# Shaping a minibinder for a cyclic nucleotide-binding domain protein

The target, a cyclic nucleotide-binding domain-containing protein from Chloroflexota: MIDSIFPLRESELFSGLSSGDLSSIANMCVDSRVGEGAMLFAQGHNAAWLYIVTDGLIALQTSMRAPHAGQPRSTTVALCGRGEIVGWSAMMEPFRYVLSASAWHDCRLIAIDASLLRRSLDSNPLIGFVVMQSLFQVMSRRAHQVTEALVKERQATAARMRTNTDW

The starting binder, 80 residues long: DDDEDEEEEIEEFLEKIEKLFKEALKKGFSNSKESIREFIKPFFKFLQVFIDLFDDGSDDDDKMEAFYQALDEFLEVLRR

The site combined a hydrophobic surface, including target W88, M92, V98, F136 and M139, with a polar rim bearing target S63, R65, D122 and R154. The binder laid its first two helices across it, and the loop after helix 2 reached the rim. All structures and outcomes here came from building and evaluating computer models, not from measurement. Each mutant was made from and compared with the working design, the best so far.

## The hydrophobic face of helix 2

The F43S+F54N+F67V mutant was predicted to be a worse binder than the starting design. Binder F43 had rested on target F136, M139 and S140, and binder F54 on target L150, V151 and R154, while binder F67 had no steady partner. The mutant could not be placed reliably. Trading two interface rings for small polar groups plausibly cost hydrophobic burial.

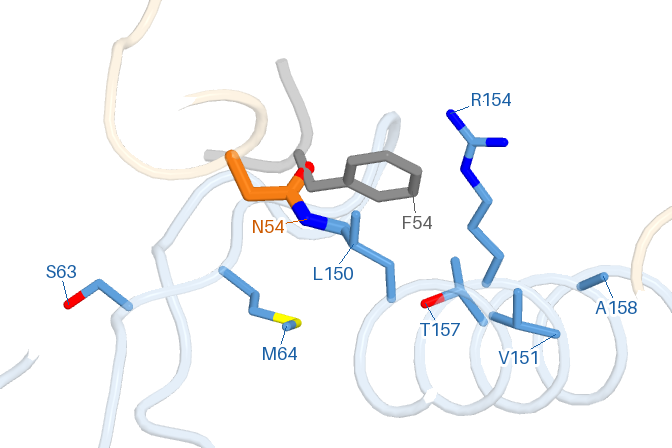
F54N near target L150, V151 and R154, with the old side chain gray, the new one orange and the target blue. Dashes in these pictures mark polar contacts in a single prediction; the text counts only contacts that most of the models share.

Carrying K33Y+F43N, the binder was expected to be weaker. Its K33 had hydrogen-bonded to the backbone of target L121, and the new contacts were uncertain. Both mutants so far made position 43 polar, suggesting a need for hydrophobic bulk there, though neither isolated it.

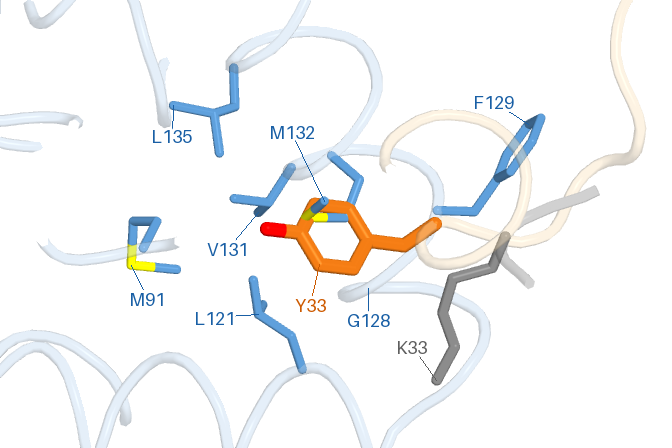
K33Y laid onto the earlier pose, near target L121, G128 and F129.

L25V+I36M+L47F was predicted to bind more tightly and became the working design. Binder F47 kept the leucine's contacts with target W88 and A143 and added V146. Binder M36 retained target F129, M132 and Q133, whereas binder V25 kept only target F136. The larger ring may have filled its hollow better, although the three substitutions share the credit.

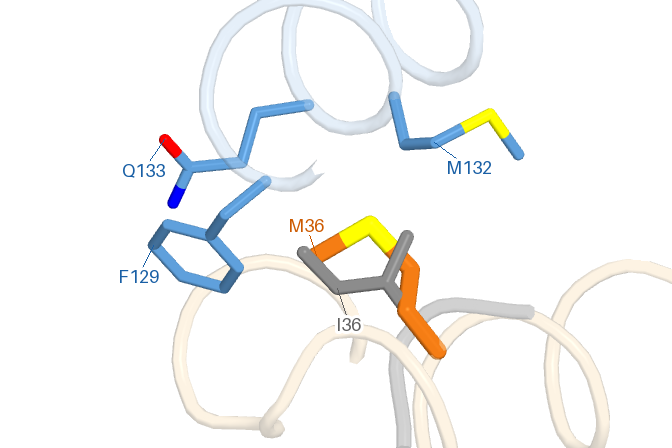
I36M beside target F129, M132 and Q133.

## Helix 1 and its neighbors

With I10K+F13M+K41E, the binder was predicted to hold the target less firmly. Binder I10 had touched target Q155, binder F13 had met target V151, M161 and W167, and binder K41 had paired with target E93. No dependable pose emerged, but the charge reversal could have turned that salt bridge into repulsion.

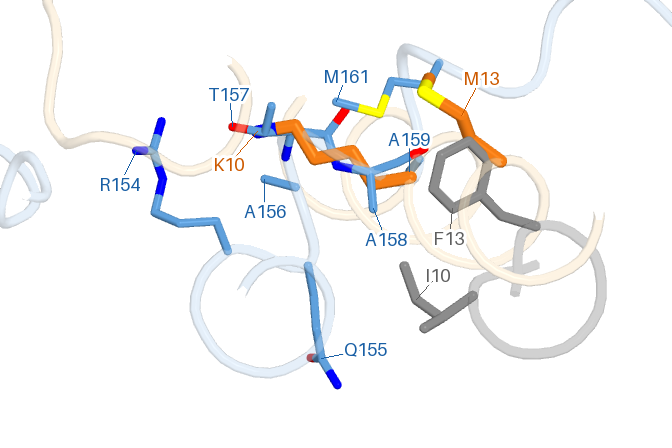
I10K+F13M laid onto the earlier pose, near target R154, Q155 and M161.

For I17W+F47L+D55E, the computed result was a large loss of binding. Binder I17 had contacted target T147 and W167, and binder D55 had hydrogen-bonded to target S63. Tryptophan may have crowded its site while F47L removed the recently added ring, but the mutant's placement was too uncertain to tell.

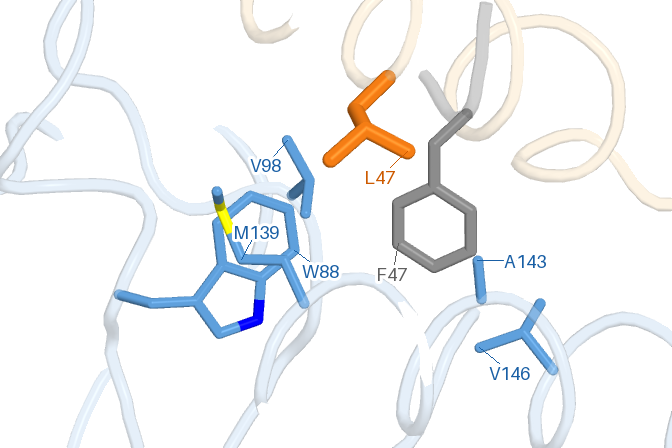
F47L among target W88, A143 and V146.

The prediction for F21S+Y68N was weakened binding. Binder F21 had covered target A143 and H144, and binder Y68 had touched target M161 and hydrogen-bonded to its backbone. The new arrangement was unresolved, though the shorter side chains probably could not span those gaps.

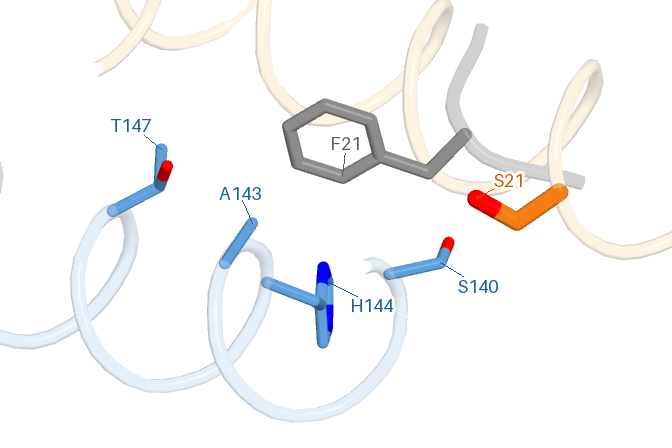
F21S laid onto the earlier pose, near target A143 and H144.

## Along the target helix from A143 to Q155

The E7R+N31K+F50I mutant was modelled as a better binder and was carried forward. Binder R7 gained a contact with target V151, while binder K31 had no steady partner. Binder I50 only grazed target A143, T147 and L150, where phenylalanine had leaned on T147 and M161. The binder shifted, its D3 and E6 forming salt bridges with target R154 as its E9 lost one with target R162. The benefit may have come from this repositioning.

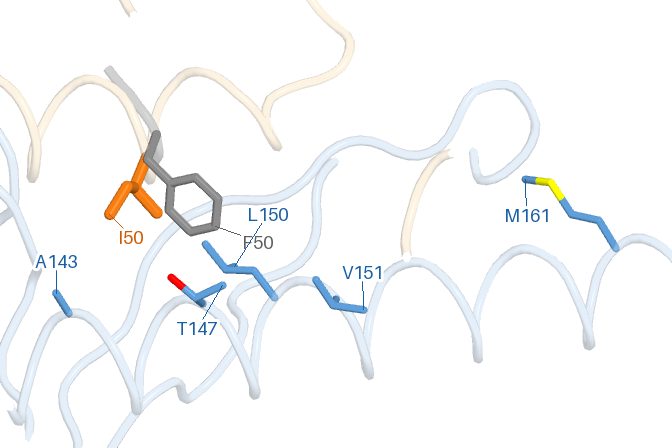
F50I near target A143, T147, L150 and M161.

Carrying I10L+I51V, the binder was expected to be stronger, and both substitutions were kept. Binder position 10 moved from target T147 to Q155, while binder V51 still met target V98 and L99. Another shift brought binder F13 onto target V151 and binder L14 onto target T147 and E148, perhaps outweighing the lost salt bridge from binder D3.

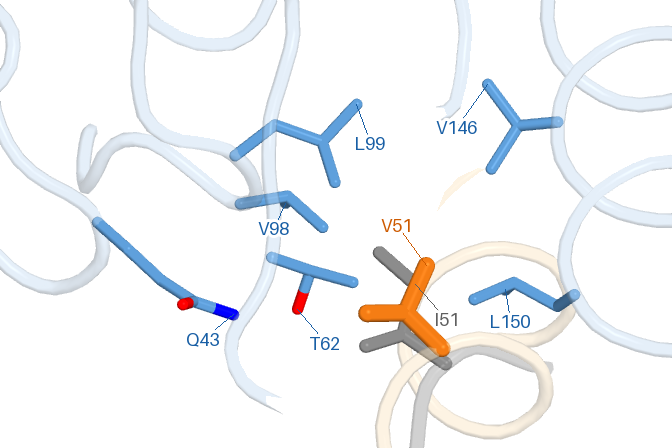
I51V beside target V98 and L99.

F13M+M64K was predicted to bind more loosely and was dropped. Binder M13 lost the ring's contact with target V151, and binder L10 and L14 lost contacts as the pose moved. Binder position 64 had no steady partner before or after, so the ring may have helped seat helix 1.

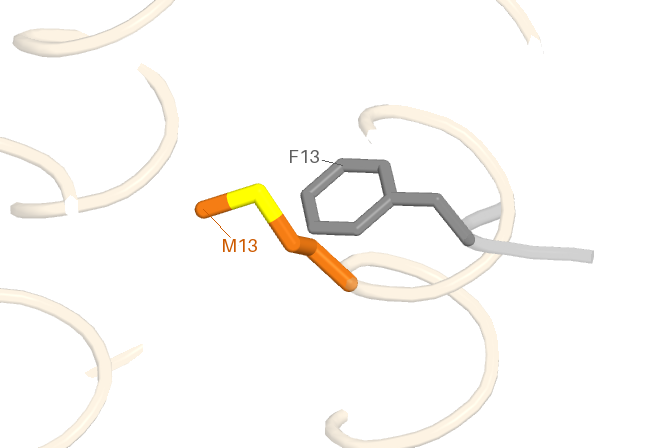
F13M with the old binder laid onto the new pose and no target residue close enough to draw.

With F21L+S32D+R37Q, the binder was predicted to hold the target far less firmly. Binder L21 still reached target A143 and H144 and added a backbone hydrogen bond to S140, while binder position 32 still brushed target F129. Binder Q37, however, lost the salt bridge to target D122. That missing charge pair and the smaller side chain at 21 were both plausible causes.

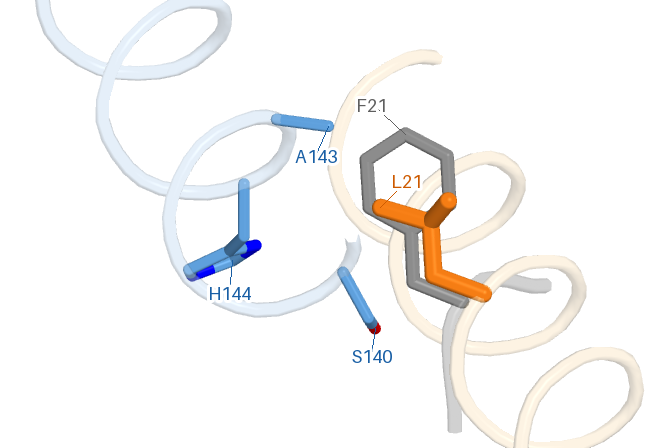
F21L beside target S140, A143 and H144.

## The loop after helix 2

For D55T+D60L, the computed result was a large gain in binding, giving a new working design. Binder D55 had by then only skimmed target S63 and R154, whereas threonine hydrogen-bonded to target Q43 and T62 and made a backbone hydrogen bond to R65. Binder L60 lay against target R65, where aspartate had made no steady contact. This rim apparently suited a neutral hydroxyl and a nonpolar neighbor for arginine's long side chain better than two carboxylates.

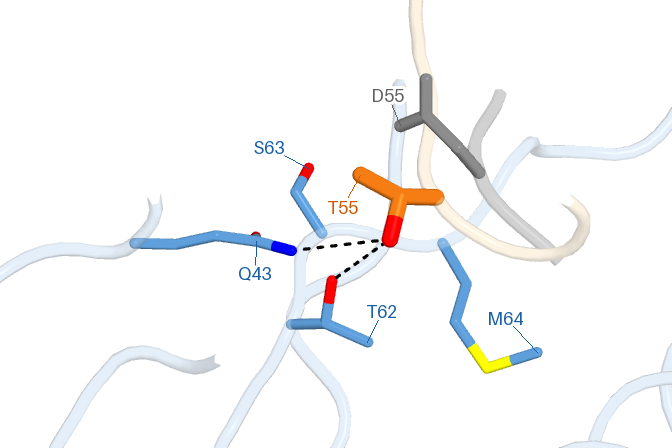
D55T near target Q43, T62 and S63.

## The central patch and its edges

The prediction for K33L+I40L was greatly weakened binding. Binder L33 exchanged target F129 for L121, G128 and M132. Binder L40 kept target M92, M132 and F136 but lost M139. The pose shifted, and binder R7 let go of target Q155.

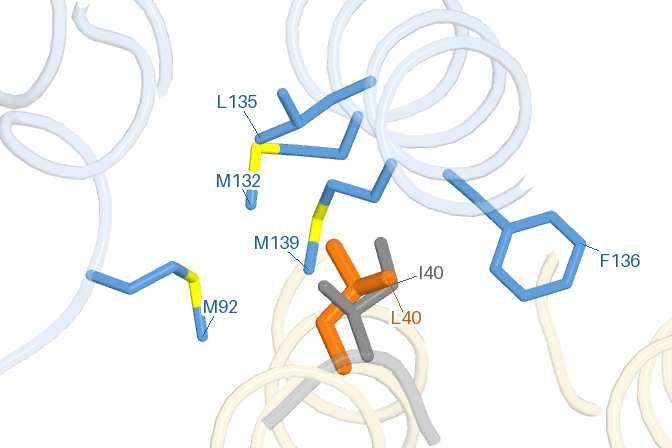
I40L among target M92, M132, F136 and M139.

The S30G+I40L mutant was modelled as a far worse binder. Binder G30 made only glancing contact, and binder L40 again lost target M139 in a shifted pose, this time picking up target L135. Neither mutant isolated I40L, but together they suggested that isoleucine's branching fitted this patch better than leucine's.

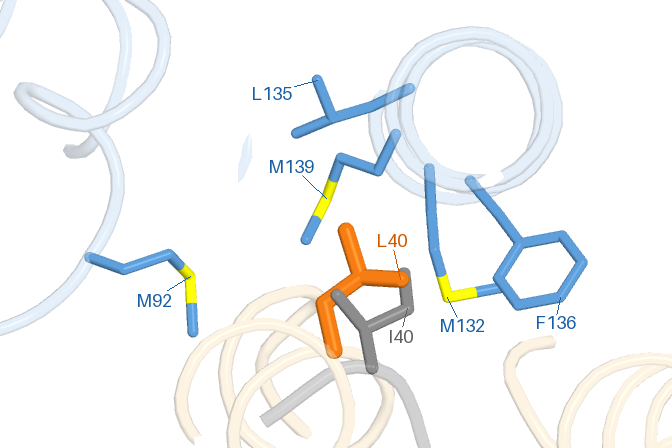
I40L near target M92, L135, F136 and M139.

Carrying E11K+G57D, the binder was expected to be much weaker. Its positions 11 and 57 stayed at the fringes of target Q155 and R65, respectively, so local contacts did not explain the result. Binder R7 and E12 lost hydrogen bonds elsewhere. Glycine may have allowed a loop shape that aspartate disfavored.

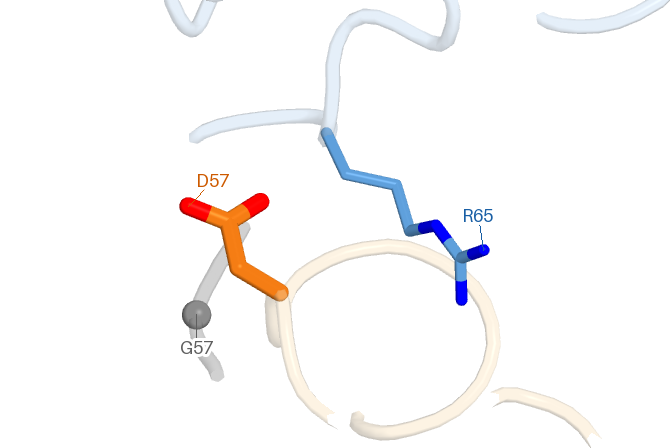
G57D beside target R65.

I17R+G28S was predicted to bind far more loosely. Binder I17 had nestled against target T147 and W167, with binder G28 just reaching target F136. The mutant's contacts could not be assigned, but both arginine and tryptophan at 17 had now accompanied large losses, suggesting limited room.

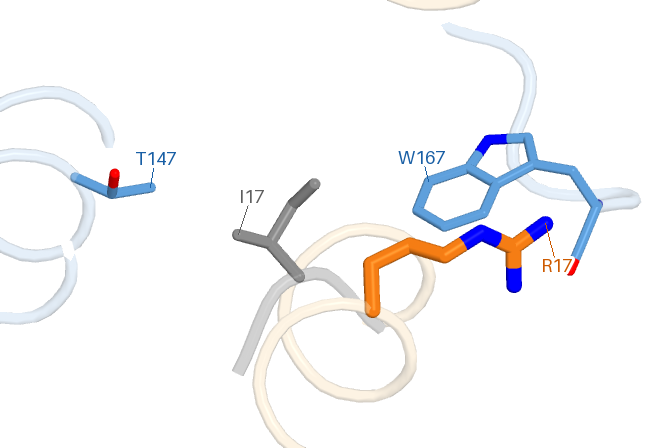
I17R laid onto the earlier pose, near target T147 and W167.

## Around target W88

With M36L+F47L, the binder was predicted to hold the target far less firmly. As the pose moved, binder L36 lost target F129 and Q133. Binder L47 met only target M139, where the ring had spanned W88, V98, A143 and V146. This agreed with the earlier evidence for phenylalanine at 47, again without isolating it.

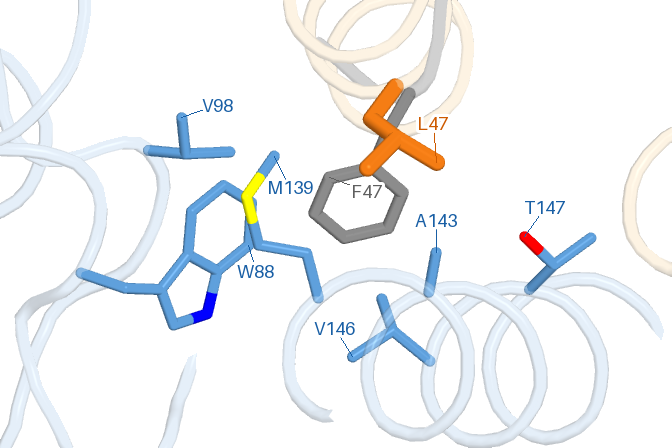
F47L among target W88, V98, M139 and V146.

For S32D+K33L+F44G, the computed result was a large loss of binding. Binder F44 had contacted target W88, S89, M92, V98 and M139, whereas glycine scarcely reached M92 and M139. Binder D32 stayed peripheral, and binder L33 again moved toward target L121. Removing the ring probably left a cavity and loosened the helix, though both companions had also appeared in other losses.

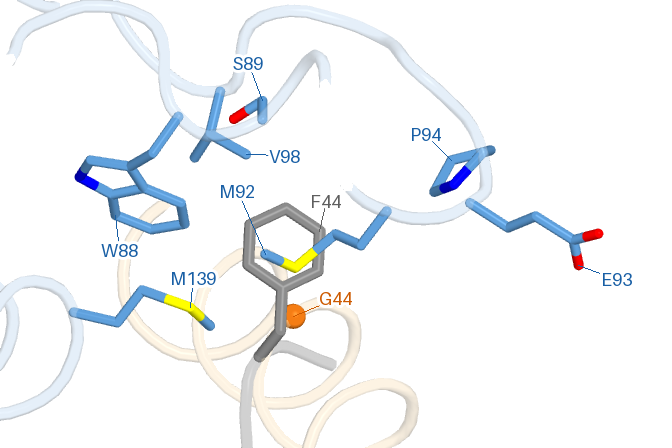
F44G among target W88, S89, M92, V98 and M139.

## What this target asks of a binder

The best design carried E7R+I10L+L25V+N31K+I36M+L47F+F50I+I51V+D55T+D60L. Its interface was confidently modelled, and it was predicted to bind far better than the start.

Its sequence: DDDEDEREELEEFLEKIEKLFKEAVKKGFSKSKESMREFIKPFFKFFQVIVDLFTDGSDLDDKMEAFYQALDEFLEVLRR

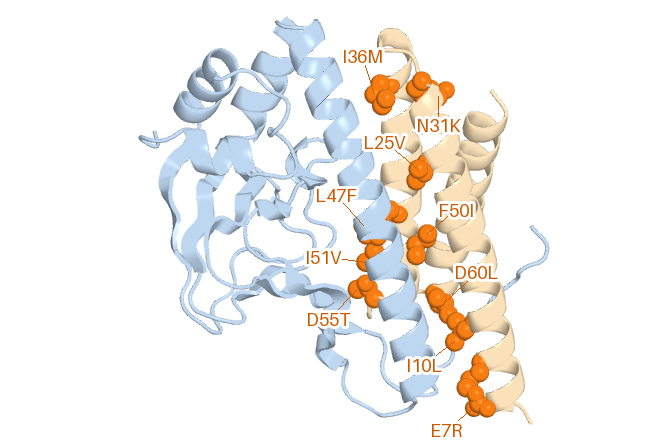
The final complex, with the target pale blue, the binder pale orange and the side chains that differ from the start as orange spheres.

Because substitutions came in groups, preferences at single positions remain inferences. The predictions favored a hydrophobic helix 2, with binder M36, I40, F43, F44 and F47 covering the surface around target W88, M92, F129, F136 and M139, and smaller aliphatic residues accepted at 50 and 51. They also favored rings at binder positions 13, 21 and 54, a compact hydrophobic residue at 17, and a positive charge at 37 facing target D122. At the rim, they preferred threonine at binder position 55 together with leucine at 60.

The predictions argued against shrinking the central rings or making them polar, swapping binder I40 for leucine, enlarging position 17, removing the positive charges at 37 and 41, and, more tentatively, replacing the loop glycine at 57.